The target is a VOC domain-containing protein from the fungus Apiospora, and the binder is a nanobody, a single antibody domain that usually grips its target through three loops, CDR1, CDR2 and CDR3.

Target sequence: MSSSSGNSSSSIAKVRSLDHLVLTVQNLQASVRFYESVLGMRHTTFSSGEGDSKTERHALVFGNQKINLHVKGREFEPKARRAQPGSADLCFLVDEDVEMVAARLRNQRADVEALEGGGVVDRTGARSKLRSVYVRDPDGNLVELSNEVGDSEMGGIKDVPGMEEVPVNPS
Starting binder sequence: QVQLVESGGGLVQPGRSLRLSCAASGYTLSRKIGAWYRQAPGKQRELVASIGRVGSLYYADSVKGRFTISRDNGKNTVYLQMNSLKPEDTAVYYCNVGAGRYWGQGTQVTVSS

Predicted starting complex, target first:
Amino acid sequence: MSSSSGNSSSSIAKVRSLDHLVLTVQNLQASVRFYESVLGMRHTTFSSGEGDSKTERHALVFGNQKINLHVKGREFEPKARRAQPGSADLCFLVDEDVEMVAARLRNQRADVEALEGGGVVDRTGARSKLRSVYVRDPDGNLVELSNEVGDSEMGGIKDVPGMEEVPVNPS
Amino acid sequence: QVQLVESGGGLVQPGRSLRLSCAASGYTLSRKIGAWYRQAPGKQRELVASIGRVGSLYYADSVKGRFTISRDNGKNTVYLQMNSLKPEDTAVYYCNVGAGRYWGQGTQVTVSS
């Protein structure tokens, strides 16, 4: 019997995943250098728009995801109402032991601002507890680099059979 | 239930080699972080070597060029090959998997003439 339990949802839509986000940056090349060298992301460019209004756009690619970059004051519309550099707090899962990440930051990138003296700290993540190192990017965004305690298989979102759903409160 | 069985420690003379093994059961090591730590008397535990989820390698400066971490997925085992051992390598060595969650009980390595 095919279940129509989707019709019992009290929300307008049921979000499946985050496809991408946008960071507003003060200096494009500084951000690109940071995310490539510290987080191992890949900078890509692509054209958008039609005809004579085509423009070059920028993204950072990692795994099966991307972050689009907009330069402050030259953002593409539509955009966040308060698009500002430095307003993000982001957590990334990394393939390496975060103790190694912390050591490499201290030894090779002491210029990168690290919190908690560059140490590894315990946190709560979306699927599990985390062990994390915190840094700031060039715009002062908070960037958390983490391992999941237990080191769960990273098969993508579809290998997490649903994060805990919060019941919808109609009032 | 996860168990880590460490072996390969002992007393050796300077310049000799040891190979530490950490066999895991109840936890699959393929594409997982593996690490070896050590703790000498009166010192804090320190990361010696780690192997990342996709095989990236790290070594503490004090062991670089002498120690090699590896992972054998068929045997579900992480190894630490320790060559050219020095008295300052004397410590209890701990296997860690699960990014801090699972720890072995430790194996003593003593380098002394």

Every structure and every effect on binding described here is computed; nothing has been measured. Residues are numbered sequentially along each chain as shown, not by an antibody numbering scheme.

Look first at the site. The target offers an acidic loop at D95 and D97, a helix where E99 and M100 are exposed, N147 on a strand, and a second loop running through V149, G150 and D151. In the starting design, CDR1 of the binder reaches the second loop: the side chain of Y27 hydrogen-bonds to the backbone of G150, K32 packs against D151, and I33 packs on D97 and N147 while its backbone bonds to D151. In CDR2, R53 pairs its charge with D151 and shares a backbone hydrogen bond with D95, and Y58 packs on M100. Framework residue L47 covers E99 and M100. In CDR3, G98 makes a backbone hydrogen bond with G150, A99 packs on N147, and R101 lies against V149 and G150.

Each step below applies a mutation to the working design, which changes only when a mutation is kept. Try to guess each outcome before reading it.

The first step is G to N at position 52, in CDR2. The glycine has no side chain and only grazes the target's D95. The predicted effect of G to N on binding is strongly negative, and the mutation is dropped. The model no longer settles on a confident placement for the binder. Asparagine is polar enough for an acidic neighbor, so the likelier problem is size: there may be no room here for a side chain.

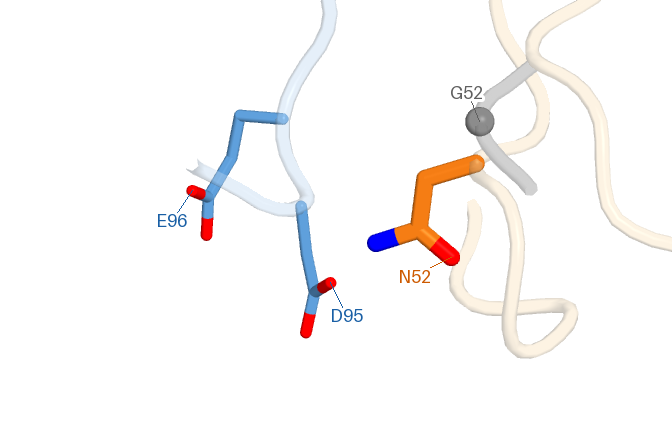
Close-up of G to N at position 52, with the old side chain in gray, the new one in orange and the target's D95 and E96 in blue. Throughout, dashed lines are the polar contacts of just the one model drawn; the text goes by what most predictions agree on, which may be fewer bonds.

The next step is G to P at position 100, in CDR3. The glycine makes only slight contact with the target's R131. Predicted affinity for the G to P variant goes down, by a large margin, and the working design stays as it is. Again the binder's position becomes uncertain. Glycine is the most flexible residue and proline the most rigid, so a plausible reading is that the loop can't keep the shape it needs.

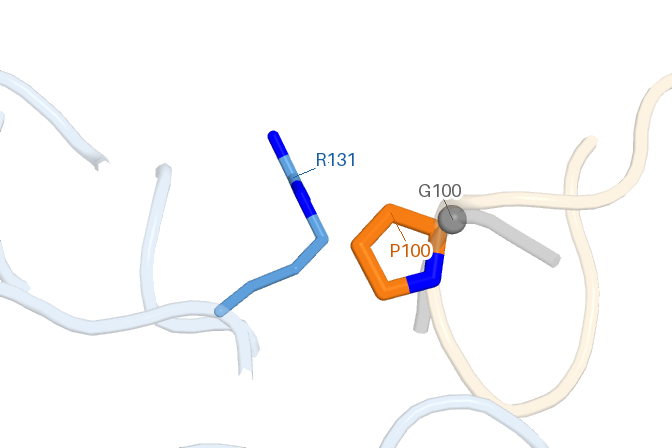
Close-up of G to P at position 100, with the variant laid onto the earlier design's pose and the target's R131 drawn.

Now S to K at position 30, in CDR1. The serine sits at the edge of the interface, just within reach of the target's E153. Applied to the working design, S to K is predicted to be binding-neutral, and it isn't carried forward. On paper a positive lysine suits a negative glutamate, but the modelled K30 makes no lasting contact with the target. An opposite charge nearby probably counts for little unless the two side chains actually meet.

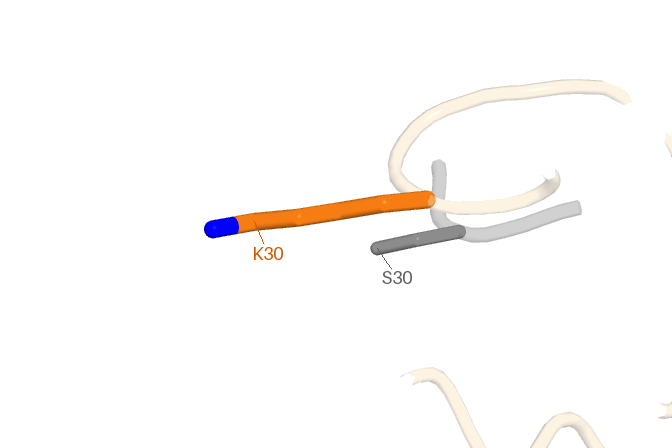
Close-up of S to K at position 30; no target residue is close enough to be drawn.

This step makes two mutations together: K to N at position 32 in CDR1, and A to W at position 99 in CDR3. K32 packs on the target's D151, and A99 packs on N147. The predicted effect of the pair on binding is strongly negative, and neither is kept. No reliable pose remains for either new residue. The first mutation removes a positive charge facing an aspartate, and the second puts a very large side chain where a very small one sat. Either could be responsible, and the pair can't tell us which.

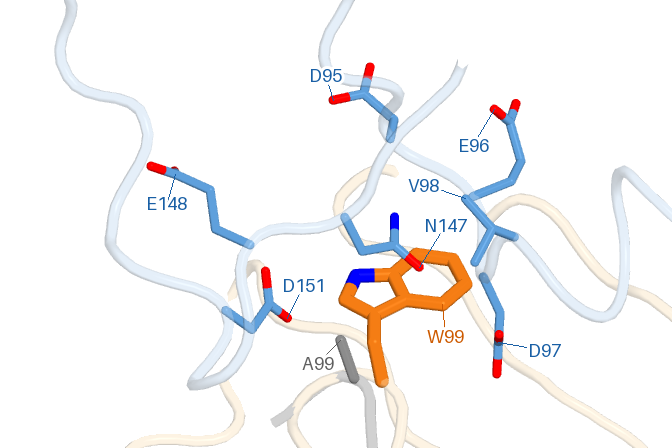
Close-up of A to W at position 99, with the variant laid onto the earlier design's pose and target residues including D97, N147 and D151 drawn.

The next step is I to H at position 33, in CDR1. This isoleucine is central: its side chain packs on the target's D97 and N147, and its backbone hydrogen-bonds to D151. Predicted affinity for the I to H variant goes down, and the drop is large, so isoleucine stays. The binder loses its well-defined placement. One likely reason is shape, since a flat ring replaces a compact, branched side chain.

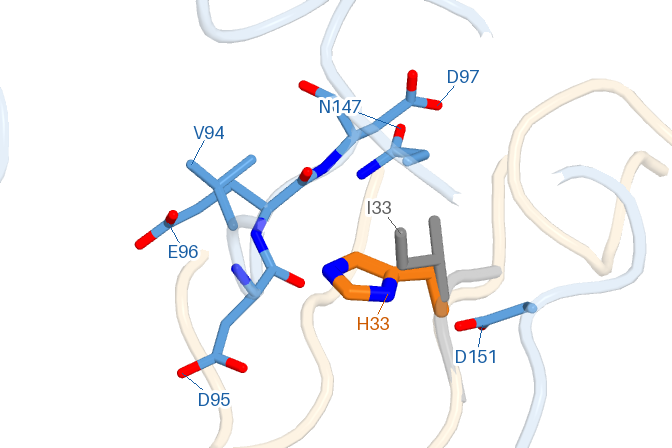
Close-up of I to H at position 33, with the variant laid onto the earlier design's pose and target residues including D97, N147 and D151 drawn.

Next comes V to S at position 54, in CDR2. The valine is greasy and makes only slight contact with the target's D95. Applied to the working design, V to S is predicted to favor binding, and it is carried forward. S54 now hydrogen-bonds to D95. Elsewhere K32 gains packing on E153, and I33 gains packing on D95. The likely reason is polarity: a small hydroxyl side chain can bond with an acidic residue, and valine's can't.

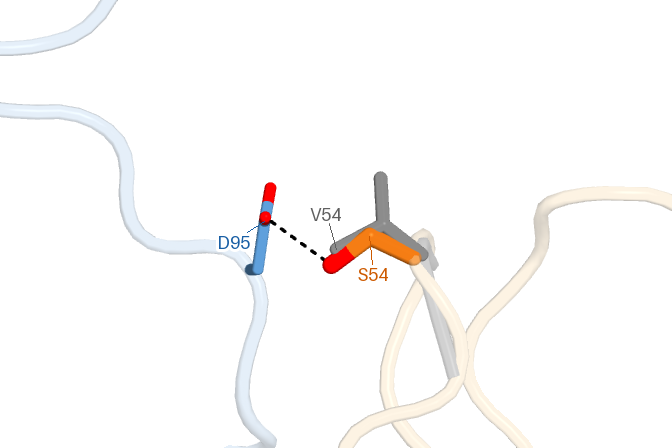
Close-up of V to S at position 54, with the old binder laid onto the new pose and the target's D95 drawn.

Another pair follows in CDR2: L to I at position 57 and Y to D at position 59. L57 lightly touches the target's R104, and Y59 has no steady contact with the target. The predicted effect of the pair on binding is positive, and both mutations join the working design. The contacts don't explain why. I57 touches R104 as lightly as leucine did, and D59 still meets nothing. The model even loses some contacts: the hydrogen bond from Y37 to D97, the one from S54 to D95, and the packing of Y58 on R104. We can't say which of the two mutations helps.

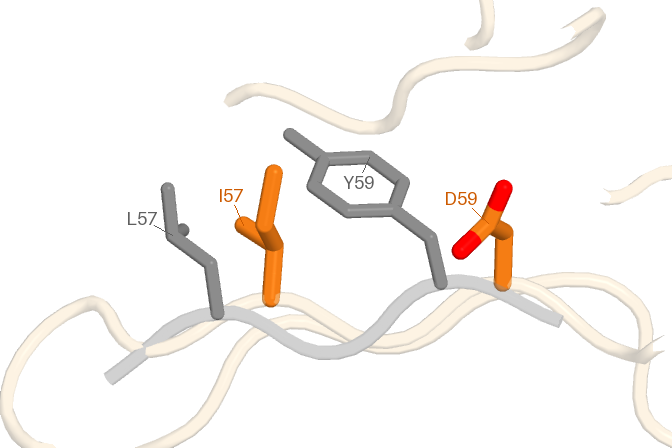
Close-up of L to I at position 57 and Y to D at position 59; no target residue is close enough to be drawn.

Now Y to N at position 58, between the two positions just changed. The tyrosine packs on the target's M100. Predicted affinity for the Y to N variant goes up, and N58 enters the working design. The asparagine packs on both M100 and R104, and the hydrogen bond from S54 to D95 returns. A smaller, polar side chain may simply sit more comfortably beside a methionine and a charged arginine than a bulky ring does.

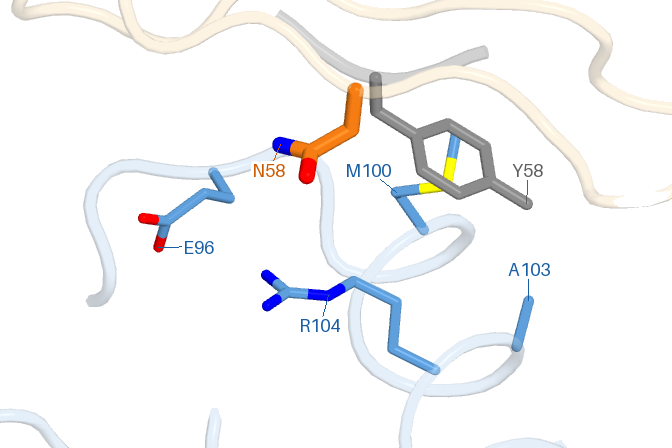
Close-up of Y to N at position 58, with the target's E96, M100, A103 and R104 drawn.

The next step is R to T at position 101, in CDR3. The arginine lies along the target's V149 and G150. Applied to the working design, R to T is predicted to disfavor binding, and arginine is retained. T101 does gain a hydrogen bond to the backbone of G150 and still packs there, but the contact with V149 is gone. In CDR1, Y27 loses its bond to G150, K32 its packing on D151, and I33 its backbone bond to D151. Threonine is much shorter, so it probably covers too little of the loop, and one new hydrogen bond doesn't make up for that.

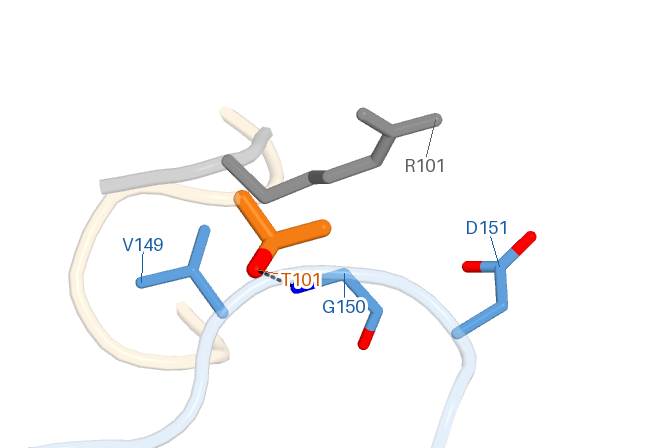
Close-up of R to T at position 101, with the target's V149, G150 and D151 drawn.

Next is G to P at position 98, also in CDR3. This glycine shares a backbone-to-backbone hydrogen bond with the target's G150. The predicted effect of G to P on binding is strongly negative, and the mutation is set aside. The pose can't be trusted any more. Proline is rigid and has no backbone N–H, so it is likely a poor stand-in where the backbone itself does the work.

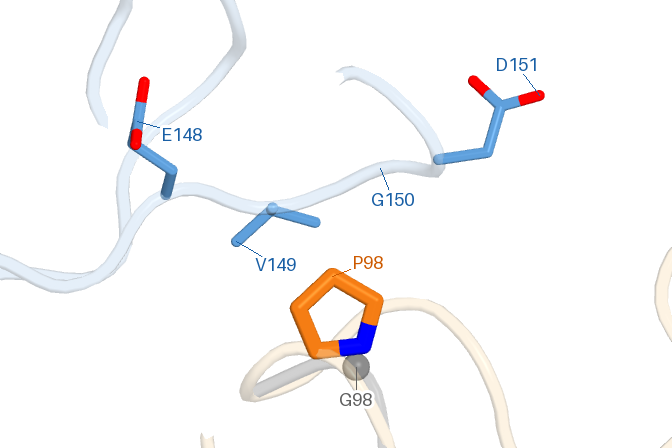
Close-up of G to P at position 98, with the target's E148, V149, G150 and D151 drawn.

Back to CDR1 for Y to S at position 27. The tyrosine's side chain hydrogen-bonds to the backbone of the target's G150. Predicted affinity for the Y to S variant goes down, and tyrosine stays. S27 has no steady contact with the target. K32 also loses its packing on E153, and R53 its salt bridge with D151. Serine keeps a hydroxyl, so the likely shortfall is size: it is too small to reach what tyrosine reaches.

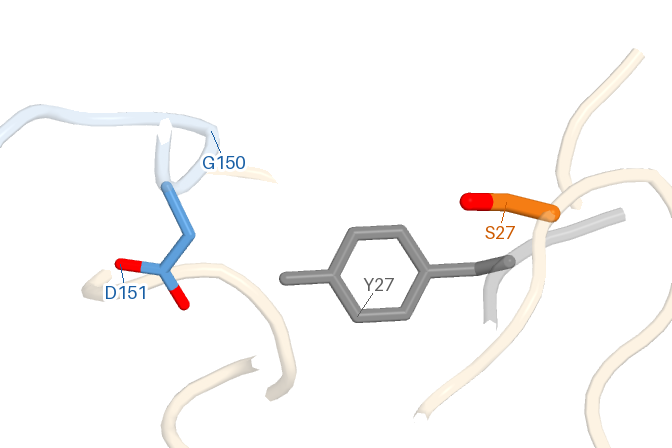
Close-up of Y to S at position 27, with the target's G150 and D151 drawn.

Now S to T at position 56, in CDR2. The serine only brushes the target's D95 and E96. Applied to the working design, S to T is predicted to be binding-neutral, and serine is kept. T56 makes no steady contact. The two side chains are much alike, and little was at stake here to begin with, which fits the result.

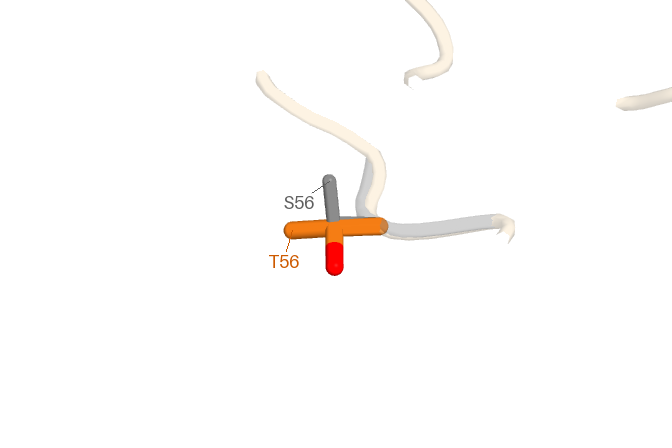
Close-up of S to T at position 56, with the old binder laid onto the new pose; no target residue is close enough to be drawn.

Position 27 comes up again, this time as Y to V. In the working design, Y27 still bonds to the backbone of G150. The predicted effect of Y to V on binding is negative, and the mutation isn't adopted. V27 finds no steady contact. Valine is smaller than tyrosine and its side chain can't hydrogen-bond, so, as with serine, the link to G150 disappears.

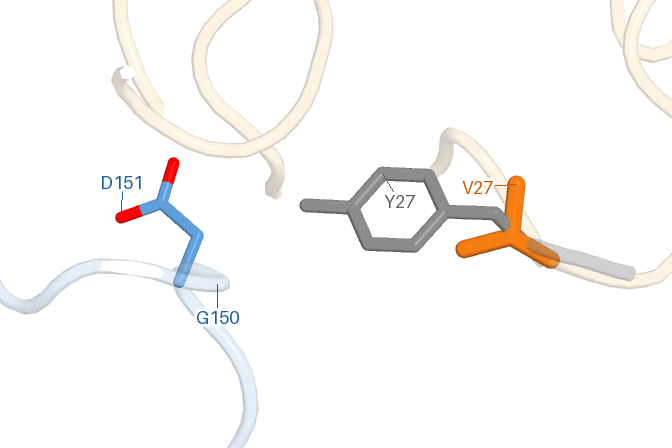
Close-up of Y to V at position 27, with the target's G150 and D151 drawn.

Position 52 also returns, now as G to H. The glycine lies close to the target's D95 and E96, with only light contact. Predicted affinity for the G to H variant goes down, again by a large margin, and glycine remains. The model can't place the binder with confidence. Histidine and asparagine differ in shape, but both add bulk where glycine has none, which supports the idea that space is the limit.

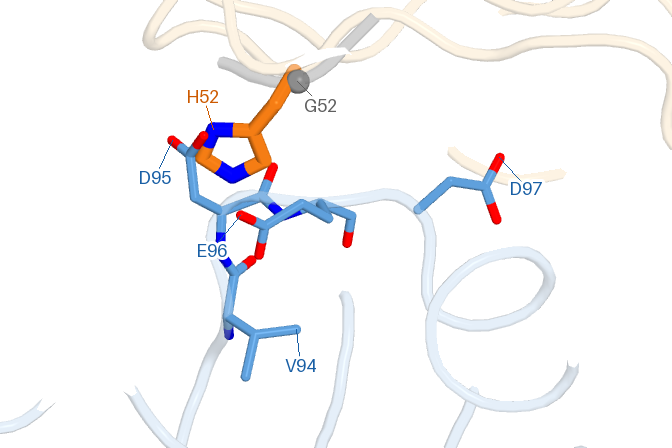
Close-up of G to H at position 52, with the variant laid onto the earlier design's pose and the target's V94, D95, E96 and D97 drawn.

The next step is I to F at position 33. In the working design, the isoleucine packs on the target's D97, N147 and D151, and its backbone bonds to D151. Applied to the working design, I to F is predicted to disfavor binding strongly, and isoleucine stays. The confident pose is lost once more. Phenylalanine is as greasy as isoleucine, so polarity can't be the whole story at this position. A ring of either kind seems to fit badly.

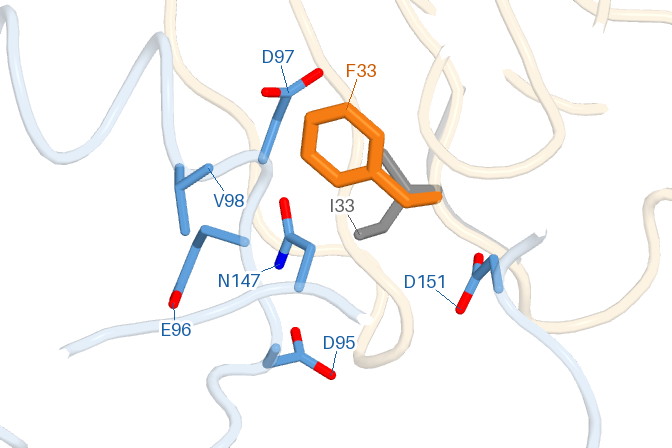
Close-up of I to F at position 33, with the variant laid onto the earlier design's pose and target residues including D97, N147 and D151 drawn.

The best design overall is therefore the working design reached with N58. It carries four mutations relative to the start: V to S at 54, L to I at 57, Y to N at 58 and Y to D at 59. Its predicted binding is far better than the starting design's, though confidence in the modelled interface is only moderate.

Final binder sequence: QVQLVESGGGLVQPGRSLRLSCAASGYTLSRKIGAWYRQAPGKQRELVASIGRSGSINDADSVKGRFTISRDNGKNTVYLQMNSLKPEDTAVYYCNVGAGRYWGQGTQVTVSS

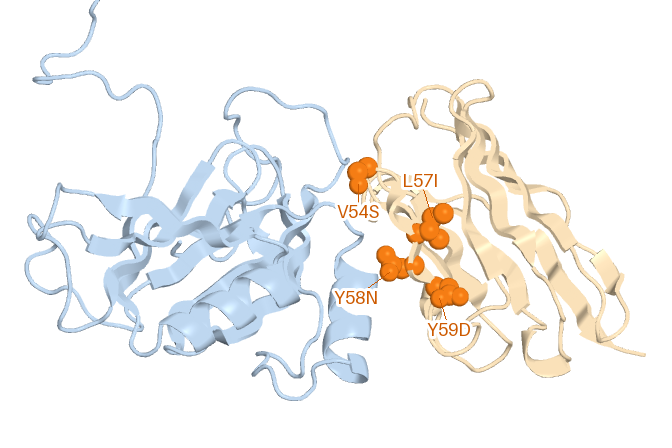
The whole final complex, with the target in pale blue, the binder in pale orange and the side chains that differ from the start shown as orange spheres.

What does this target want from a binder? The predictions favor a CDR1 with tyrosine at 27, large enough to reach the backbone of G150 and able to bond there, and isoleucine at 33, a compact greasy residue among D97, N147 and D151. Avoid small residues at 27 and rings at 33.

In CDR2 they favor serine at 54, where it can bond to D95, and asparagine at 58, beside M100 and R104. Position 52 should stay glycine, since both larger residues tried there cost the model its pose. Isoleucine at 57 and aspartate at 59 are worth keeping as a pair, but their separate contributions are unknown.

In CDR3 the predictions favor a long arginine at 101, lying along V149 and G150, and glycine at 98 and 100. Proline is a poor choice at either glycine.

Some positions deserve more caution. K32 faces D151 and E153, and A99 sits against N147. Their chemistry makes sense, a positive charge near acids and a small residue in a close contact, but they were changed only together. R53, which pairs with D151 and bonds to D95, was never varied, so its importance is inferred from its contacts alone. Positions 30 and 56 look tolerant, and the one change tried at each gained nothing.

The broader lesson is to match the acidic loops with positive or hydrogen-bonding side chains that truly reach them, and to leave the tight, backbone-led spots small and flexible.